The surface covered by this nanobody was mostly helical, with exposed methionine, phenylalanine and leucine side chains, charged residues around them and a short stretch of strand nearby. It belonged to a DUF4911 domain-containing protein from Desulfovibrionaceae.

Target sequence: MAKKRTRKPRPPLPAPSWSSMLYARIDKKYIGMFRFLLEAQDNLGYASVVDNYECILKITFSPHQEREMRAFLKGMQTTIPFEVFERPAT

Starting nanobody: EVQLVESGGGLVQPGRSLTLSCAASGFTISDYAMGWYRQAPGKQRELVAAIDIDLIVYADSVKGRFTISRDNAKNSIYLQMNSLRPEDTALYYCAAVPNDYNGRYWGQGTQVTVSS

Here is the predicted structure of the unmutated complex.
């Protein structure tokens, strides 16, 4: 069974990859609340501390829920100051 | 080494009040986001309230009725539950999430039952 990179559908999409990840730069004192709130959303995603010194979180989610995740993050930015950024896949 | 011990649950009539407590040991609560989840039988766990340094968040279903607070000297958080309704019946869990590493801690839960 061949896997396609450019266009998708599928069986259940196993190739997410980098598109299921976003990153946040956030003041260390808010990392716990960020993770608490994100992980409280029913099956939306989770955040992992990937750089304590630079205060960077990796946000992991299903590609099927990218729109929902981005909307949640935008809403949470009204409560917690943080910046969202992407890392391109290669 | 981390422990969260909940207390204060019980059976109460609708419209009454209850205070839940969660005492933490093995860490200082100021370094953690803390809060309460609840889960009724057959339902998914849901956020009730969360507190960090100066941030407080509530689920829409409890705003105006429940108040979360913390007491750093006792290393504890509290949930004041007013105007209780039968739909507030659930097992209430305390949770703690650190600011500087991956992890999450849970208490064992305390039952709140609101019934005539």
């Amino acid at each position: 069974m061949a896997k396609k990179r450019t266009r998708k559908p599928r069986p259940p999409l196993p190739a997410p990859s980098w598109s299921s990840m976003l990153y946040a730069r956030i003041d260390k004192k808010y990392i716990g609340m960020f993770r608490f709130l994100l992980e409280a959303q029913d099956n939306l995603g989770y955040a992992s501390v990937v750089d304590n010194y630079e205060c960077i979180l990796k946000i992991t989610f299903s590609p099927h829920q990218e729109r929902e995740m981005r909307a949640f993050l935008k809403g949470m930015q009204t409560t917690i100051p943080f910046e969202v950024f992407e890392r391109p896949a290669t | 080494e981390v422990q969260l011990v909940e207390s204060g649950g019980g059976l109460v009539q609708p419209g009454r009040s209850l205070t839940l407590s969660c005492a933490a040991s093995g860490f200082t609560i100021s370094d953690y986001a803390m809060g309460w989840y609840r889960q009724a039988p057959g339902k998914q766990r849901e956020l009730v309230a969360a507190i960090d340094i100066d941030l407080i968040v509530y689920a829409d279903s409890v705003k105006g009725r429940f108040t979360i607070s913390r007491d750093n000297a006792k290393n504890s958080i509290y949930l004041q539950m007013n105007s209780l309704r039968p739909e507030d019946t659930a097992l209430y869990y305390c949770a703690a999430v650190p600011n500087d590493y991956n992890g999450r801690y849970w208490g064992q839960g305390t039952q709140v039952t609101v019934s005539s």

Every structure and outcome here was predicted by computer, and none was measured. Residues are numbered sequentially along each chain, not by an antibody scheme.

At the start, the binder's Ala33, Tyr37, Leu47, Ala50, Ala95 and Val97 surrounded target Phe36. Of its three variable loops, CDR1 and CDR2 met target Met33, while CDR3 reached target Arg35, Glu39 and the strand at Ser48 and Val49. Each round mutated the best design so far, called the parent, and was compared with it.

Round 1 introduced Asn99Tyr in CDR3 and was computed to be unfavorable. Asparagine had rested against target Lys29 and hydrogen-bonded to the backbone of Gly32. Tyrosine lay against target Ile31 instead, and binder Asp100 lost touch with target Lys28. The ring was probably a poor trade for a short amide that could reach the backbone.

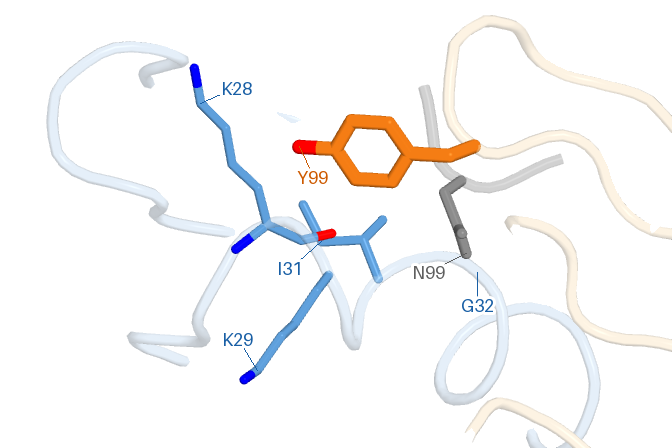
Asn99Tyr near target Lys28, Lys29, Ile31 and Gly32, with the old side chain overlaid in gray, the new one in orange and target residues in blue. In every panel, a dashed line is a polar contact in that particular model; the text counts only contacts that most of the models share.

Round 2 paired Ile53Glu in CDR2 with Asn102Glu in CDR3, and the computed effect was unfavorable. Position 53 went from no steady contact to grazing target Lys29. Glu102 stayed against target Ser48 but lost asparagine's hydrogen bond to the Val49 backbone. Glutamate's side chain cannot donate such a bond, which may have mattered, though neither mutation was tested alone.

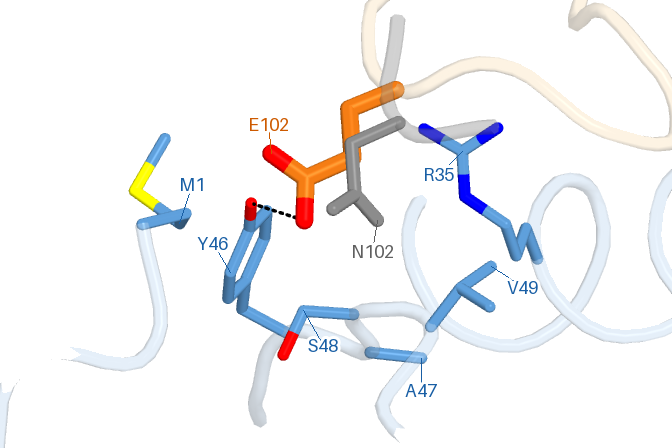
Asn102Glu with target Arg35, Ser48 and Val49.

In round 3, Asp52Gln in CDR2 was computed to be about neutral and was not kept. Aspartate had simply touched target Met33, whereas the longer glutamine also met Gly32 and hydrogen-bonded to the backbones of Lys29 and Met33. Losses elsewhere, at target Ala40 and Lys28, may have canceled those gains.

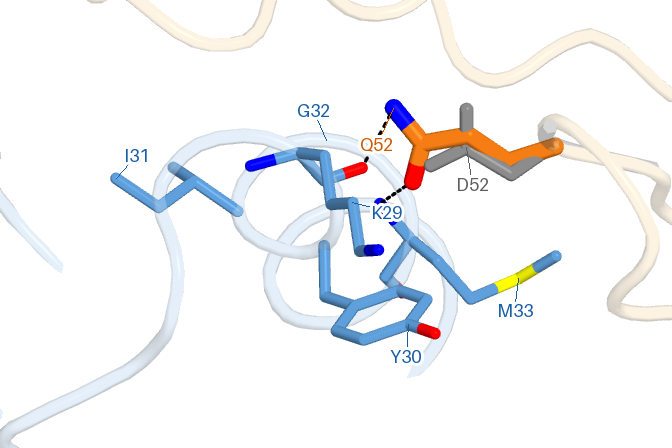
Asp52Gln overlaid beside target Lys29, Gly32 and Met33.

Ala33Tyr in CDR1 and Asp52Trp, combined in round 4, were computed to be unfavorable. Tyrosine touched the same target residues as alanine, Gly32, Met33 and Phe36, while tryptophan only brushed Met33. The binder shifted, and its framework residues Tyr37 and Leu47 lost their hydrogen bond and packing, respectively, with target Phe36. The rings may have been too bulky for the original fit.

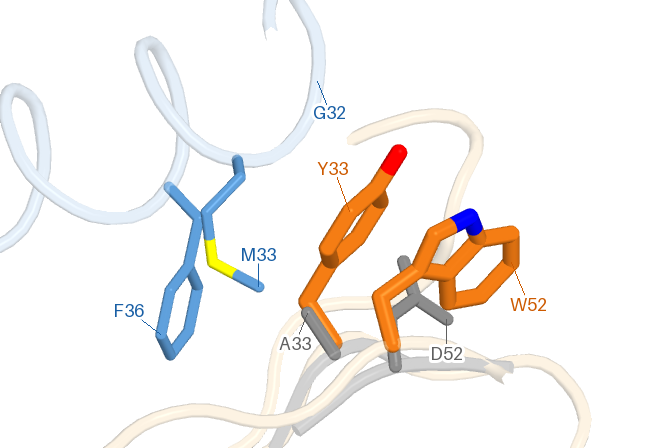
Ala33Tyr and Asp52Trp overlaid beside target Gly32, Met33 and Phe36.

Round 5 made one CDR3 mutation, Val97Ser, which was computed to be unfavorable. Valine had spanned target Gly32, Arg35 and Phe36, but serine reached only Phe36, and packing loosened elsewhere too. A small hydroxyl group apparently could not replace valine's branched, nonpolar surface against the helix.

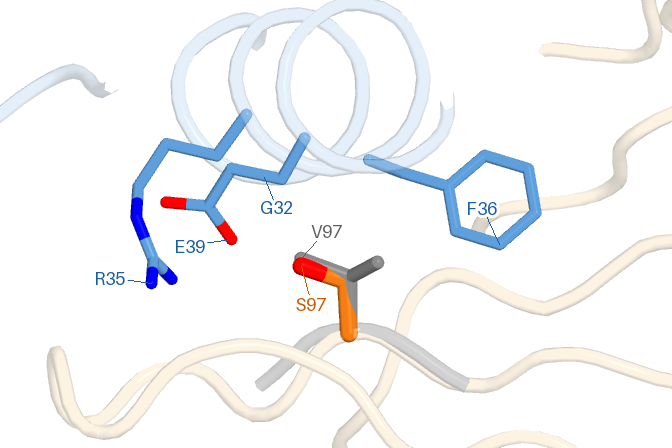
Val97Ser overlaid beside target Gly32, Arg35, Phe36 and Glu39.

For round 6, Asp52Val with Ala95Val in CDR3, the prediction was unfavorable. The valines kept their predecessors' partners, target Met33 and Phe36 respectively, but binder Ala33 lost Phe36 and binder Asp100 lost its contacts with target Lys28 and Asn52. The branched side chains found no new partners and may have displaced their neighbors.

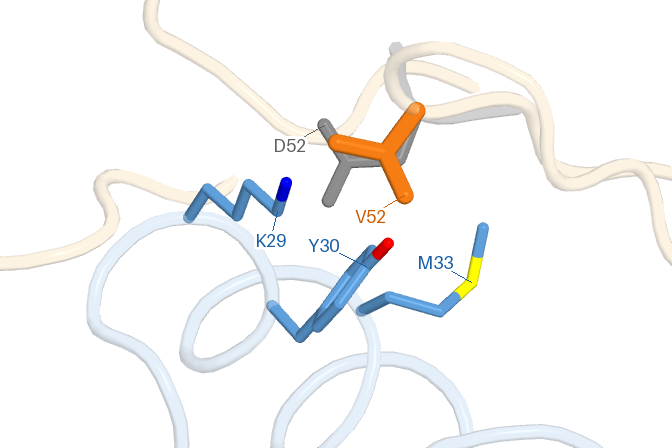
Asp52Val with target Lys29, Tyr30 and Met33.

Round 7 combined Ala33Tyr with Asn102Thr and was computed to be unfavorable. Tyrosine kept alanine's partners, while threonine left the target strand and barely reached Lys4. The binder shifted and lost the same framework contacts as in round 4, although its Arg45 gained a salt bridge to target Asp42. The shared tyrosine was the likely cause of the shift, but it was never isolated.

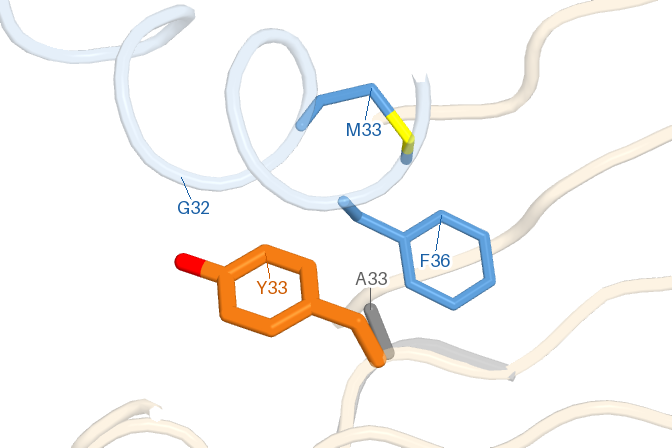
Ala33Tyr overlaid beside target Gly32, Met33 and Phe36.

In round 8, the CDR3 mutations Asn99Ser and Gly103His were together computed to be unfavorable. Serine lost the bond to target Gly32 and made only glancing contacts. Glycine's backbone had hydrogen-bonded to target Arg35, whereas histidine found no lasting partner. Glycine permits unusual backbone shapes, and the loop may have relied on one.

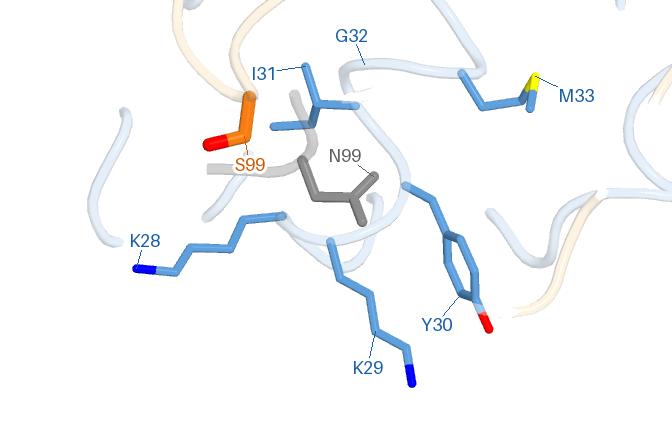
Asn99Ser beside the target stretch from Lys28 to Met33.

Round 9 brought Asp52Ala and, in CDR3, Tyr101Asn. The pair was computed to be favorable and became part of the parent. Alanine still touched target Met33, and position 101 kept its backbone bond to target Arg35. Binder Asn102 gained a backbone bond to that arginine, while binder Asp100 lost target Lys28. Removing a charge beside methionine may have helped, but these modest contact changes did not reveal which mutation mattered.

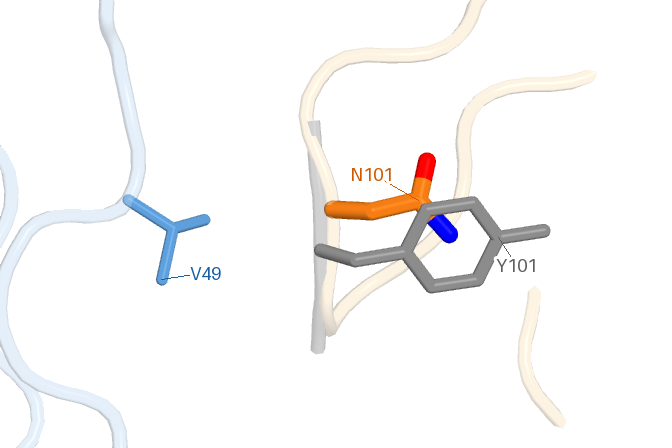
Tyr101Asn with target Val49.

Asp54Ser in CDR2, tried in round 10, was computed to make little difference, so the parent kept aspartate. That side chain had leaned on target Tyr30 and hydrogen-bonded to it, while serine made no steady contact. The interaction seemed to be worth little, perhaps because water could satisfy the same groups.

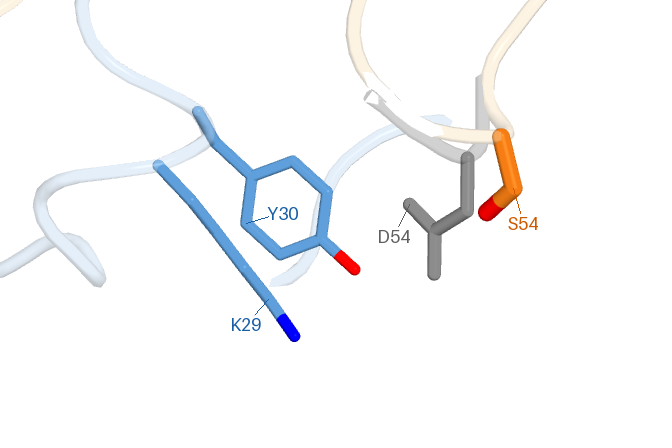
Asp54Ser with target Lys29 and Tyr30.

Round 11 tested Asn99His, with an unfavorable computed result. Histidine settled against target Lys28 and Ile31, giving up asparagine's contact with Lys29 and its bond to the Gly32 backbone. As with tyrosine, packing by a ring did not appear to make up for that bond.

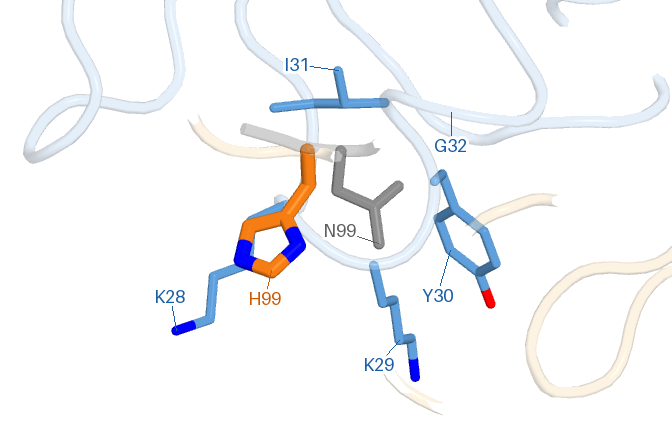
Asn99His beside the target stretch from Lys28 to Gly32.

In round 12, Arg104Asn in CDR3 was computed to be favorable and was carried forward. Arginine's salt bridge with target Glu39 gave way to a hydrogen bond from asparagine to target Arg35. The loop's contacts also rearranged: binder Asp100 replaced Asn101 in bonding to Arg35 through its backbone, and Asn101 met target Ser48 as binder Asn102 left the strand. Removing a positive charge may have let the loop settle around the target's own arginine.

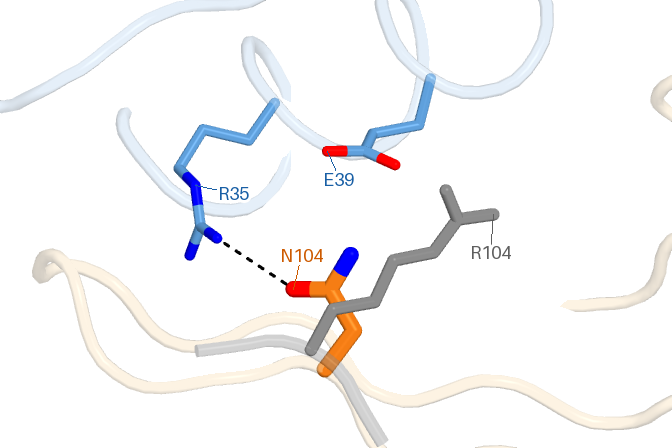
Arg104Asn with target Arg35 and Glu39.

Round 13 made Gly35Asn in CDR1, which was computed to be strongly unfavorable. Glycine had scarcely touched target Phe36, and asparagine pressed against it directly. However, binder Ala33 lost that residue, and binder Tyr37 lost both its bond to the Phe36 backbone and its contact with target Ala40. The space left by glycine was probably part of the pocket for the ring.

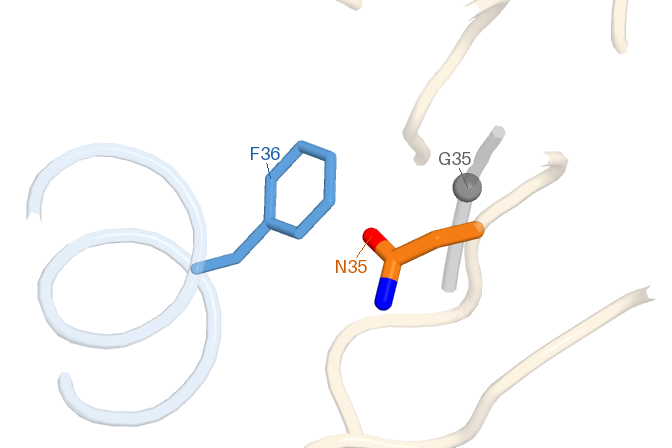
Gly35Asn with target Phe36.

Val97Asp and Asn104Tyr came together in round 14, and the prediction was strongly unfavorable. Aspartate formed a salt bridge with target Arg35 but gave up valine's contact with Phe36. Tyrosine bonded to the target's Arg35 backbone and Glu39 and touched Phe36. The binder shifted, with its Ala33, Tyr37 and Ala50 each losing some packing. A charge at the edge of the nonpolar core may have cost more than the new bonds returned, though tyrosine could have contributed.

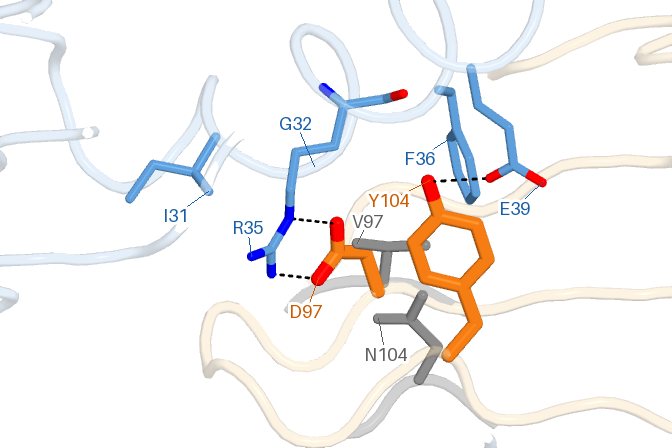
Val97Asp and Asn104Tyr overlaid beside target Gly32, Arg35, Phe36 and Glu39.

Round 15 joined Val97Thr to Asp100Tyr and was computed to be highly unfavorable. Threonine, shaped like valine but more polar, kept target Arg35 and Phe36 and lost Gly32. Position 100 lost its backbone bond to target Arg35, and binder Asn101 came away from the target strand, bonding to Arg35 instead. Either mutation could have disturbed the loop.

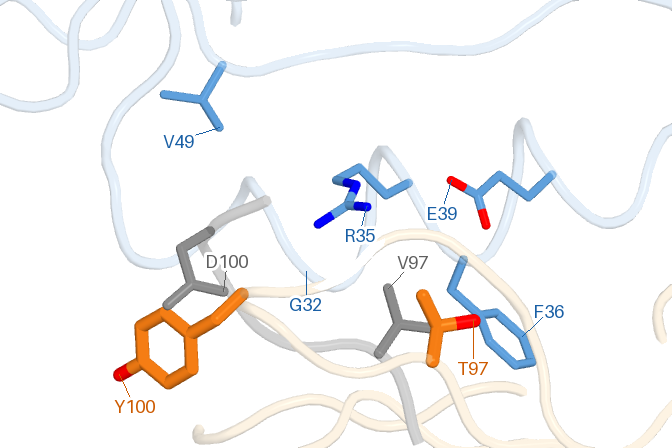
Val97Thr and Asp100Tyr with target Gly32, Arg35, Phe36 and Val49.

In round 16, the CDR2 pair Ile53Ser and Val57Tyr was computed to be favorable, giving a new parent. Serine retained target Lys29 and added Tyr30, while tyrosine retained target Leu37 and let go of Met33. Binder Leu47 gained target Leu37 and Ala40, although binder Ala33 lost its contact with target Phe36 and binder Tyr37 lost its hydrogen bond. Broader packing along the helix may have outweighed the losses, but the credit could not be divided between the mutations.

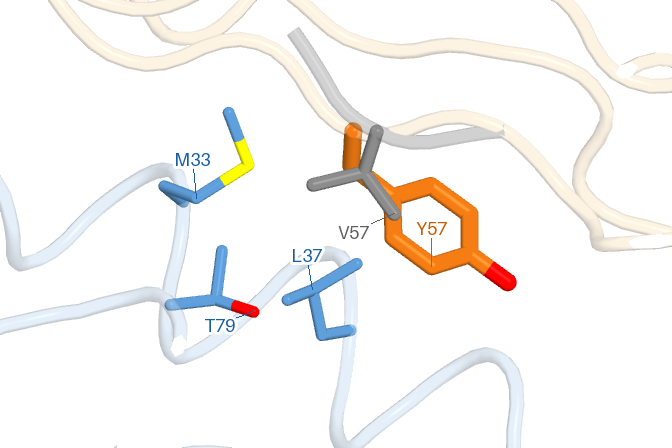
Val57Tyr with target Met33, Leu37 and Thr79.

Round 17 introduced Gly35Tyr and Asp54Ile, which were computed to be strongly unfavorable. In the parent, glycine had grazed target Phe36 and aspartate had bonded to target Tyr30. The variant could not be placed reliably, so its contacts were unknown. Rounds 10 and 13 suggested crowding at binder position 35 as the likelier cause.

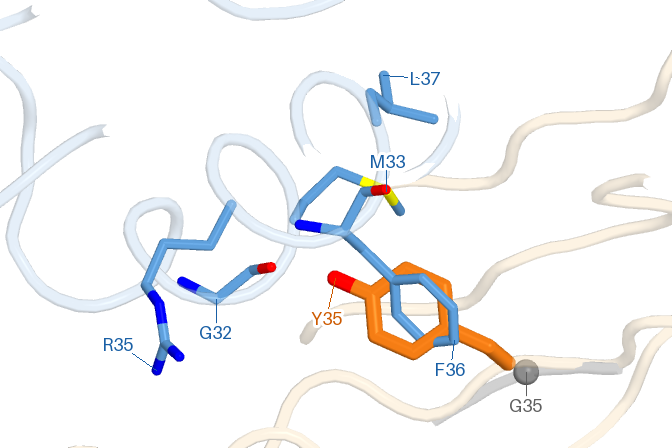
Gly35Tyr laid onto the parent's pose, with target Gly32, Met33, Arg35, Phe36 and Leu37.

Round 18 restored a starting residue with Asn104Arg, and the computed effect was strongly unfavorable. Asparagine had by then been hydrogen-bonding to both target Arg35 and Glu39, whereas arginine made only the Glu39 salt bridge. Some earlier contacts returned, but binder Asp100 lost its bond to Arg35 and binder Ala50 lost target Phe36. Together with round 12, this suggested that a short, neutral amide suited the site better than a long, positive side chain.

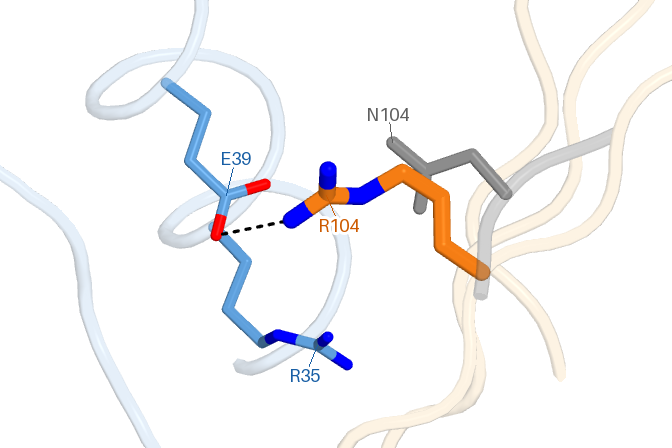
Asn104Arg with target Arg35 and Glu39.

The best design was therefore the one from round 16, carrying Asp52Ala, Ile53Ser, Val57Tyr, Tyr101Asn and Arg104Asn. It was computed to be far more favorable than the start, and its interface was predicted with confidence.

Final nanobody: EVQLVESGGGLVQPGRSLTLSCAASGFTISDYAMGWYRQAPGKQRELVAAIASDLIYYADSVKGRFTISRDNAKNSIYLQMNSLRPEDTALYYCAAVPNDNNGNYWGQGTQVTVSS

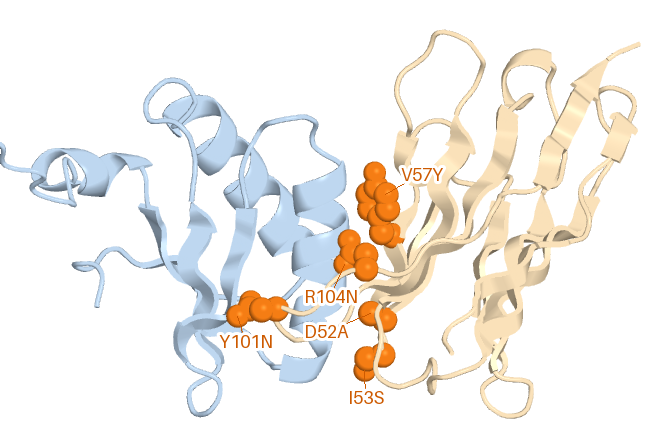
The final complex, with the target in pale blue, the binder in pale orange and the side chains that differ from the start as orange spheres.

For this target, the predictions favored an uncrowded, largely nonpolar pocket around Phe36, built from binder Tyr37, Leu47, Ala50, Ala95 and Val97, with Gly35 leaving room. They favored designs with alanines at binder positions 33 and 52 against target Met33, and with Ser53 and Tyr57 near target Tyr30 and Leu37, although the CDR2 gains all came from paired mutations.

In the rest of CDR3, they favored neutral amides and backbone hydrogen bonds. Binder Asn99 bonded to target Gly32, Asn101 to target Val49, and Asn104 to target Arg35 and Glu39, while the loop's backbone also held Arg35. The predictions argued against designs with more bulk at binder positions 33 or 35, a polar residue at 97, a ring at 99 or arginine at 104, even when these offered a new contact or a salt bridge.